Side-chain replacements in a minibinder against a cyanobacterial ATP-grasp protein

The target is an ATP-grasp domain-containing protein from Cyanophyceae, and the sequence used may represent a single domain of it. The site combines a helical face, hydrophobic in the middle and charged at its edges, with several neighbouring loops. The binder is a helical protein of 91 residues. All structures and binding outcomes described here come from prediction, and none has been measured.

Target sequence: MLSALKQLKIPEPKTNDYPDSLQKFLHRKIWKSSLASLEWKLHQGIEQPIFAKPARRRKQFTGRVFHSFHDLWYVSGTSRKEEIFFSEVVSWISEYRVYVTRAEIVGIHYYSGDSDTLLNETVVFDAIRCLEKAGESVAGYSLDFGVLATGETALIEMNDGFSLGNYGLKNKTYTDLVLTRWEELMSSCEDAAL

Starting binder sequence: SSKEEIFEAMRAYLKKEFSDHSEDVDKFFDKAKEFIEDEGATPEQLEKWYDANSLELKELMDDGHNIGSSADALQALLVRIVEEKEAKGGN

Predicted starting complex, target first:
Amino acid sequence: MLSALKQLKIPEPKTNDYPDSLQKFLHRKIWKSSLASLEWKLHQGIEQPIFAKPARRRKQFTGRVFHSFHDLWYVSGTSRKEEIFFSEVVSWISEYRVYVTRAEIVGIHYYSGDSDTLLNETVVFDAIRCLEKAGESVAGYSLDFGVLATGETALIEMNDGFSLGNYGLKNKTYTDLVLTRWEELMSSCEDAAL
Amino acid sequence: SSKEEIFEAMRAYLKKEFSDHSEDVDKFFDKAKEFIEDEGATPEQLEKWYDANSLELKELMDDGHNIGSSADALQALLVRIVEEKEAKGGN
């Protein structure tokens, strides 16, 4: 009986796309705002395009570059209070998903751009260490990294292993990552259910 | 937590995220449970079963740019359950 009642509790983690300990790896300004702010900016006329994406896990629209108010079509039906991230527009030469299980890299997999332009792995390792030292690490996650046109290896975002796309991990390695994170979340819910 | 507890937590999560489709989520999870318990699938048979039977669930998860990997996580869980049953051997 009691175990079944606990099984009905949903262990969804909060999103943490841009951890505080990883800010130095961004190499671009990112800030949180609202769809209303995006609409206002675009109606005022912007001098430079702006990147915007939903801040919540269930995405009401696909993150993209906005050039003018015409692009508001892409957010049709989305609440004006929806939390969003803004970012300066940058140019990515290549993009990779770095998979991490229990603080160890278990795969680095290309998903966009020039596959011959590789990440600076020292930067990737340093970011993982920063998460650990700050207490922002979890048992399973990914860090999406890219190489900027300026040459830096920069953080694109952190993704929780709770719900994480597979860009080429072997089935067993992917399963270990995801289920290790789910086990962690389930244990946290049991502890909190006093 | 057992794999059965994670299975039910995943069900609860998807029913919350897709509350207008709660019955479809339950239908899929009930079928998956019956397949695992009643048909004695190998991991390879489960993967084929999942591919053939998860289309509605995958389309639901992809709708409205809500591209989540919950379908991949669920498949991974189911395969692991079947693998563990095989590893325990016969009776």

In the starting model, the binder's first helix lies across target I10, F162, W182 and M186, ending near R58. Its fourth helix runs from the target's S163 loop along Y174, T175 and L179. Each design is made from the baseline, meaning the best design so far, and compared with it. Replacements always refer to binder residues.

Against the starting baseline, the K16→R variant wins on predicted affinity. In the first helix, K16 rests against target I10. Arginine keeps that contact and adds a salt bridge to target E12, probably because its longer reach and broad guanidinium group meet the carboxylate more easily. R16 is carried forward.

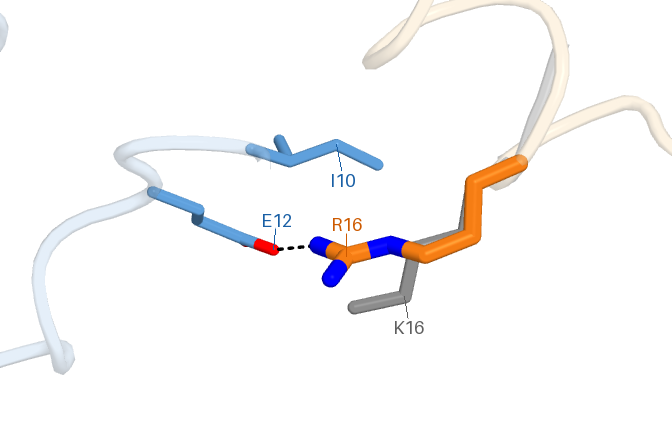
K16→R beside target I10 and E12, with the old side chain in gray, the new one in orange and target residues in blue. Each close-up shows one of several predicted models, with close polar atoms joined by dashes; the text counts only contacts that most of the models share.

Consider A9→L, which tends to leave predicted binding alone. A9, in the first helix, touches target P11 and M186, and leucine extends this to L8. Meanwhile binder S1 loses its contact with M186 and its hydrogen bond to target E190. There seems to be room for a larger aliphatic group but no net reward, and alanine stays.

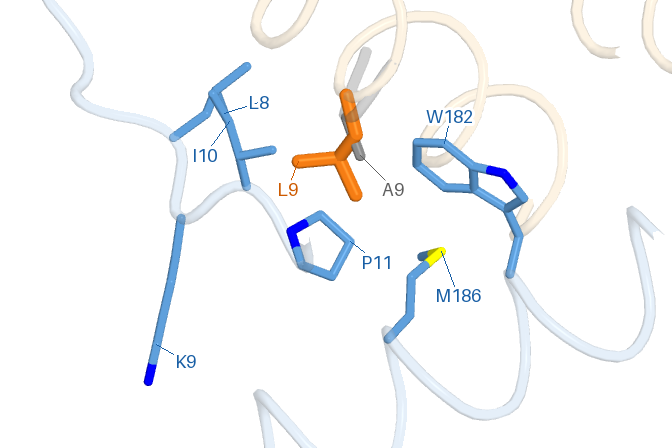
A9→L among target L8, I10, P11, W182 and M186.

In the mutant M10→L/R16→K/A76→N, predicted binding is diminished. L10 keeps the methionine's contact with target W182 and adds I10, but K16 has no steady partner, so the bridge to E12 disappears. In the fourth helix, N76 hydrogen-bonds to target T175 while giving up the alanine's contact with Y174, and the whole binder shifts. Undoing the earlier arginine gain plausibly contributes, though the effects cannot be separated. The baseline is kept.

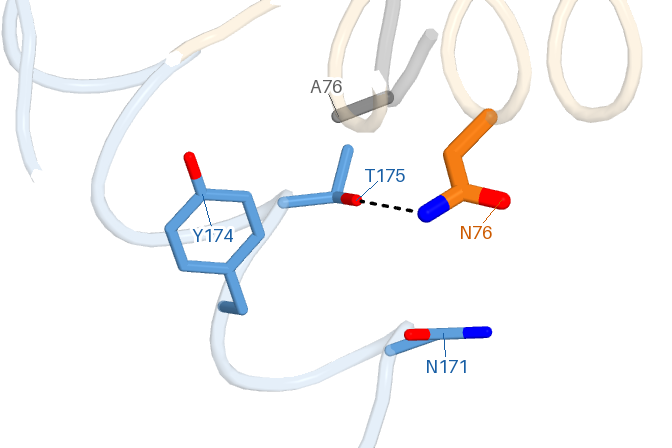
A76→N near target N171, Y174 and T175.

For A76→L, predicted binding to the target is lower. Alanine sits against target Y174 and T175, whereas leucine meets N171 and T175, and nearby binder R80 loses touch with target L179. Like asparagine, leucine forfeits Y174, which suggests that a small side chain lets the fourth helix settle close to the target. A76 is retained.

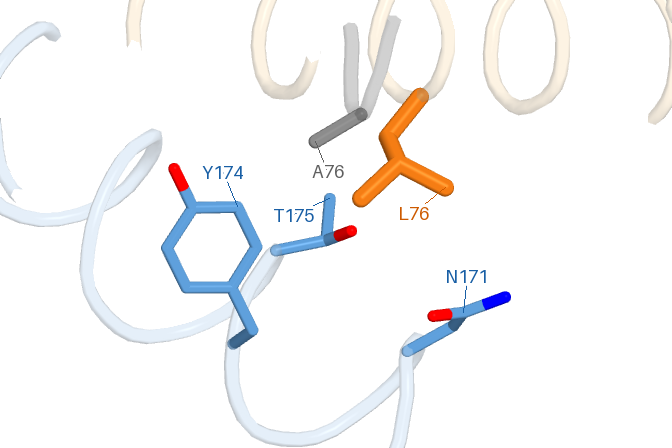
A76→L beside target N171, Y174 and T175.

Against the baseline, the I6→R/E17→Q/D72→E variant loses heavily on predicted affinity. The model finds no reliable placement for it, so there are no new contacts to read. In the baseline, I6 lies against target W182 and E183, E17 makes a backbone hydrogen bond to R58, and D72 rests on Y174. A charged arginine may fit poorly where isoleucine covers the tryptophan, but any of the three could be responsible, and none is kept.

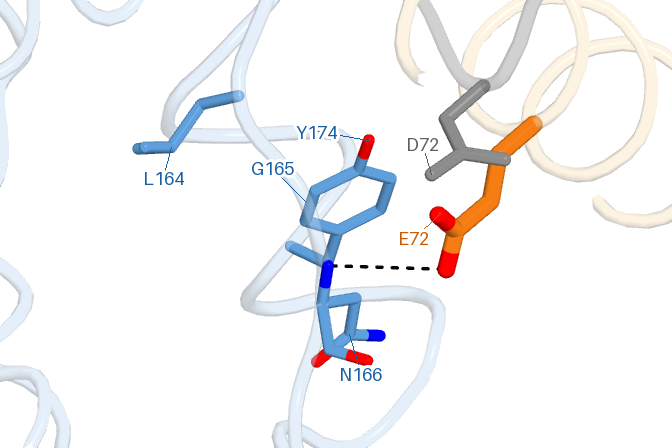
D72→E with target L164, G165, N166 and Y174.

Consider E17→Y, which leaves predicted binding about where it was. At the end of the first helix, E17 sits close to the like charge of target E12. Tyrosine removes that pairing, preserves the backbone hydrogen bond to target R58 and lies against the arginine, while binder S1 loses its contacts. Relieving the apparent repulsion brings no net benefit, and glutamate remains.

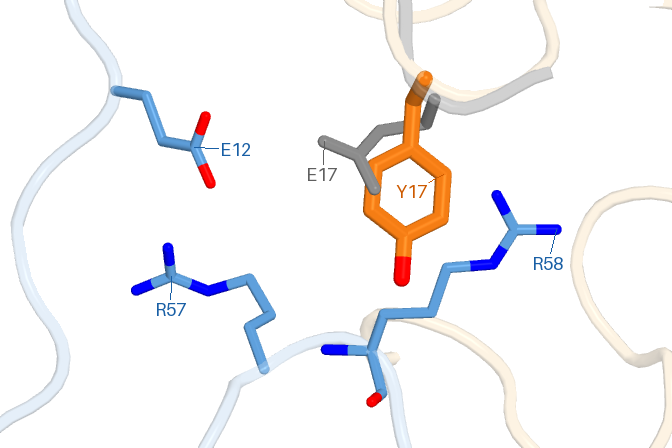
E17→Y near target E12, R57 and R58.

The mutant E5→D/I6→P/E17→Q shows diminished binding in the prediction. E5 was near the like charge of target E190, and D5 has no steady contact. P6 loses the isoleucine's hold on W182 and only grazes L179. Q17 loses the backbone bond to R58 and just brushes K9, I10 and F162 as the binder slides into a different position. Proline, which lacks a backbone amide hydrogen, may disturb the first helix, although this design does not isolate it. The baseline stands.

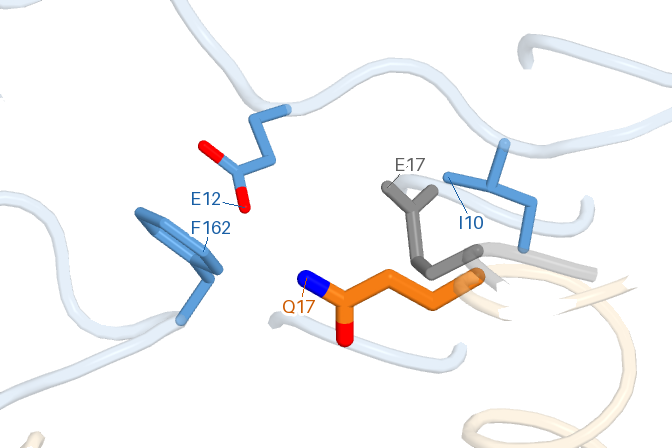
E17→Q near target I10, E12 and F162, with the old binder superposed on the new pose.

For L77→F, predicted binding is much lower. Both side chains contact target L179 from the fourth helix, so the contacts do not explain the loss. One possibility is that a rigid ring fits badly in a space suited to leucine, whether against the target or within the binder. L77 is kept.

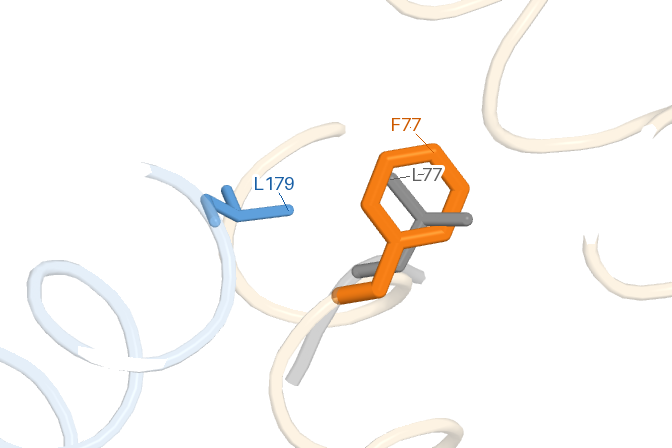
L77→F against target L179.

Against the baseline, the H65→R variant ties on predicted affinity. Histidine, in the loop before the fourth helix, rests against target K59, and arginine makes only glancing contact with it. Neither the looser contact nor the added positive charge seems to matter much, and the replacement is not adopted.

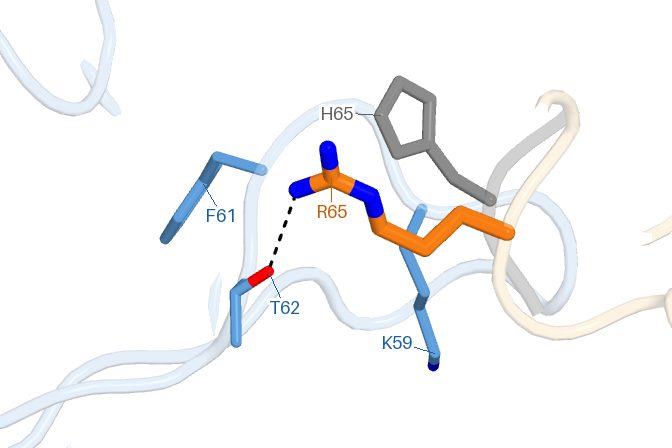
H65→R near target K59, F61 and T62.

Consider A9→Y/E17→W/S70→E, which worsens predicted binding sharply. Y9 trades target P11 for I10 and W182 while keeping M186. W17 lies against E12 and R58 but lacks the backbone hydrogen bond to R58. At the start of the fourth helix, S70 hydrogen-bonds to target S163 through both backbone and side chain, and E70 keeps only the side-chain bond. Added bulk may push these backbones out of register, but no single replacement can be blamed. All are discarded.

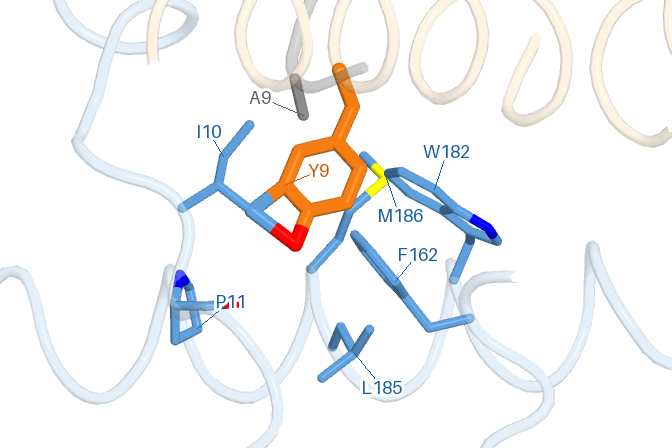
A9→Y among target I10, P11, F162, W182 and M186.

In the mutant Y13→F/F18→Y/S70→D, predicted binding is enhanced. F13, in the first helix, keeps the tyrosine's contact with target F162 and exchanges I10 and E12 for R57. Y18, in the following loop, lies against R58 as phenylalanine did. D70 preserves the serine's hydrogen bonding to S163 and adds a salt bridge to R57. Elsewhere, binder E17 now pairs with R57, D20 pairs with R58, and the S69 backbone bonds to S163.

The likely gain is an acidic network around the target's arginines. Aspartate, being shorter than the glutamate tried earlier, may supply charge while keeping the backbone near S163. The credit nevertheless belongs to the set, and all three replacements enter the baseline.

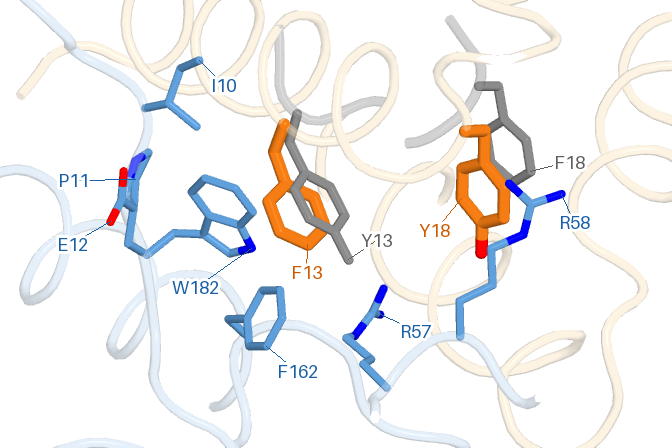
Y13→F and F18→Y with target I10, E12, R57, R58 and F162.

For E86→Q, predicted binding is steady. Neither residue, late in the fourth helix, has a lasting contact with the target. Binder R80 is no longer close to the like charge of target K172, but this has no evident benefit, and E86 stays.

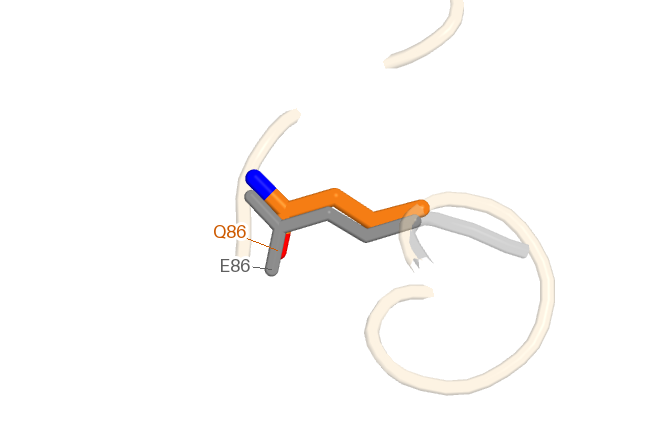
E86→Q, with no target residue close enough to be drawn.

Against the baseline, the E5→K variant ties on predicted affinity. E5 now only grazes target M186, while lysine forms a salt bridge with E190, and binder S1 loses its contact with M186. An ion pair at the rim of an interface competes with water, which may explain why this one earns so little. It is not carried forward.

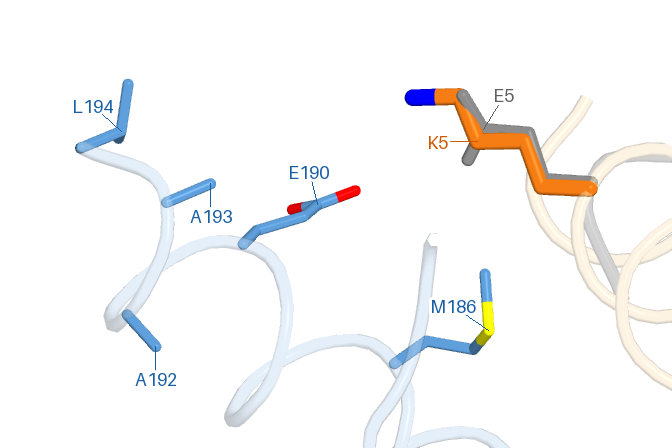
E5→K near target M186 and E190.

Consider M61→F, which tends to leave predicted binding unchanged. Neither methionine nor phenylalanine at this position in the third helix makes steady contact with the target, so the ring adds nothing to the interface. M61 remains.

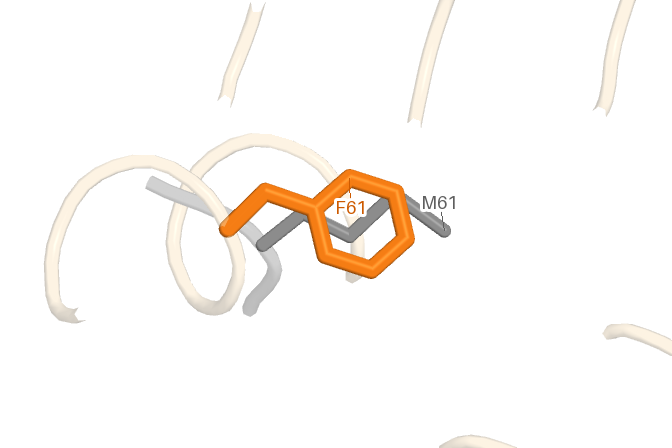
M61→F, with no target residue near enough to appear.

In the mutant E47→D, predicted binding is preserved. E47, also in the third helix, just reaches target N171, and the shorter aspartate has no steady contact. The hydrogen bond from binder S1 to target E190 returns without improving the outcome. The baseline is unchanged.

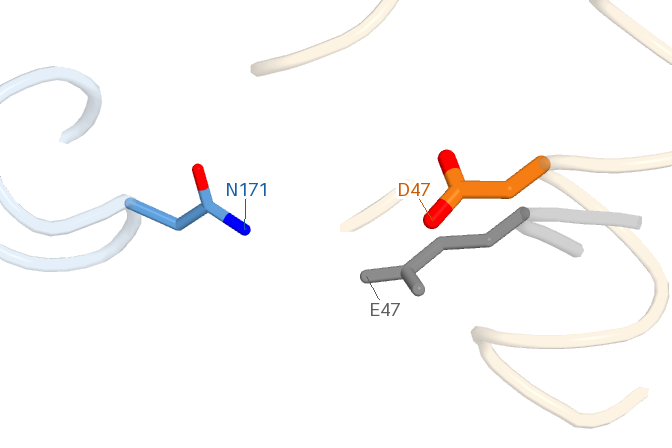
E47→D near target N171.

For E4→F/A41→P/H65→N, predicted binding holds steady. Position 4 in the first helix and position 41 in a loop have no lasting target contact before or after. N65 keeps the contact with target K59 and adds a hydrogen bond to T62. As with arginine, position 65 appears tolerant, and these replacements are not kept.

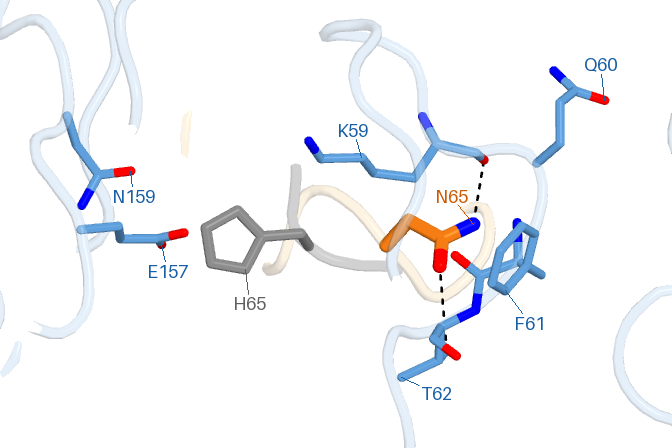
H65→N near target K59, Q60, F61 and T62.

The best design overall therefore carries Y13→F/K16→R/F18→Y/S70→D. It is predicted to bind far better than the starting design, and its modelled interface is well defined.

Final binder sequence: SSKEEIFEAMRAFLKREYSDHSEDVDKFFDKAKEFIEDEGATPEQLEKWYDANSLELKELMDDGHNIGSDADALQALLVRIVEEKEAKGGN

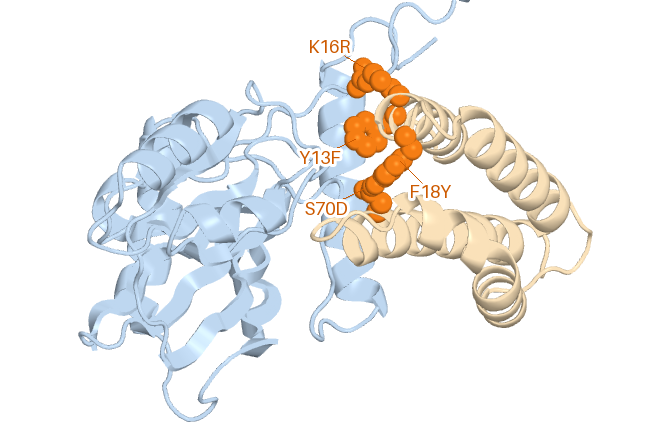
The final complex, with the target in pale blue, the binder in pale orange and side chains that differ from the start as orange spheres.

The predictions favor a binder that covers the target's hydrophobic surface with closely fitting side chains and answers the charges in its loops. In the first helix, I6 and M10 cover target W182, A9 meets P11 and M186, and an aromatic residue at 13 meets F162. Arginine is preferred to lysine at 16, opposite target E12. Target R57 and R58 are best served, among these designs, by binder E17, D20, D63 and D70 together with the ring of Y18, while S69 and D70 hydrogen-bond to target S163. Further along the fourth helix, the models favor small A76 against target Y174 and T175 and leucine at 77 against L179, with R80 pairing with target D176.

The predictions argue against enlarging position 76 or placing phenylalanine at 77. Less certainly, because these were only tried in combination, they discourage arginine or proline at 6 and the joint addition of bulk at 9, 17 and 70. Extra contacts at the rim, at 5 or 65, and replacements that make no steady contact with the target offer little predicted gain.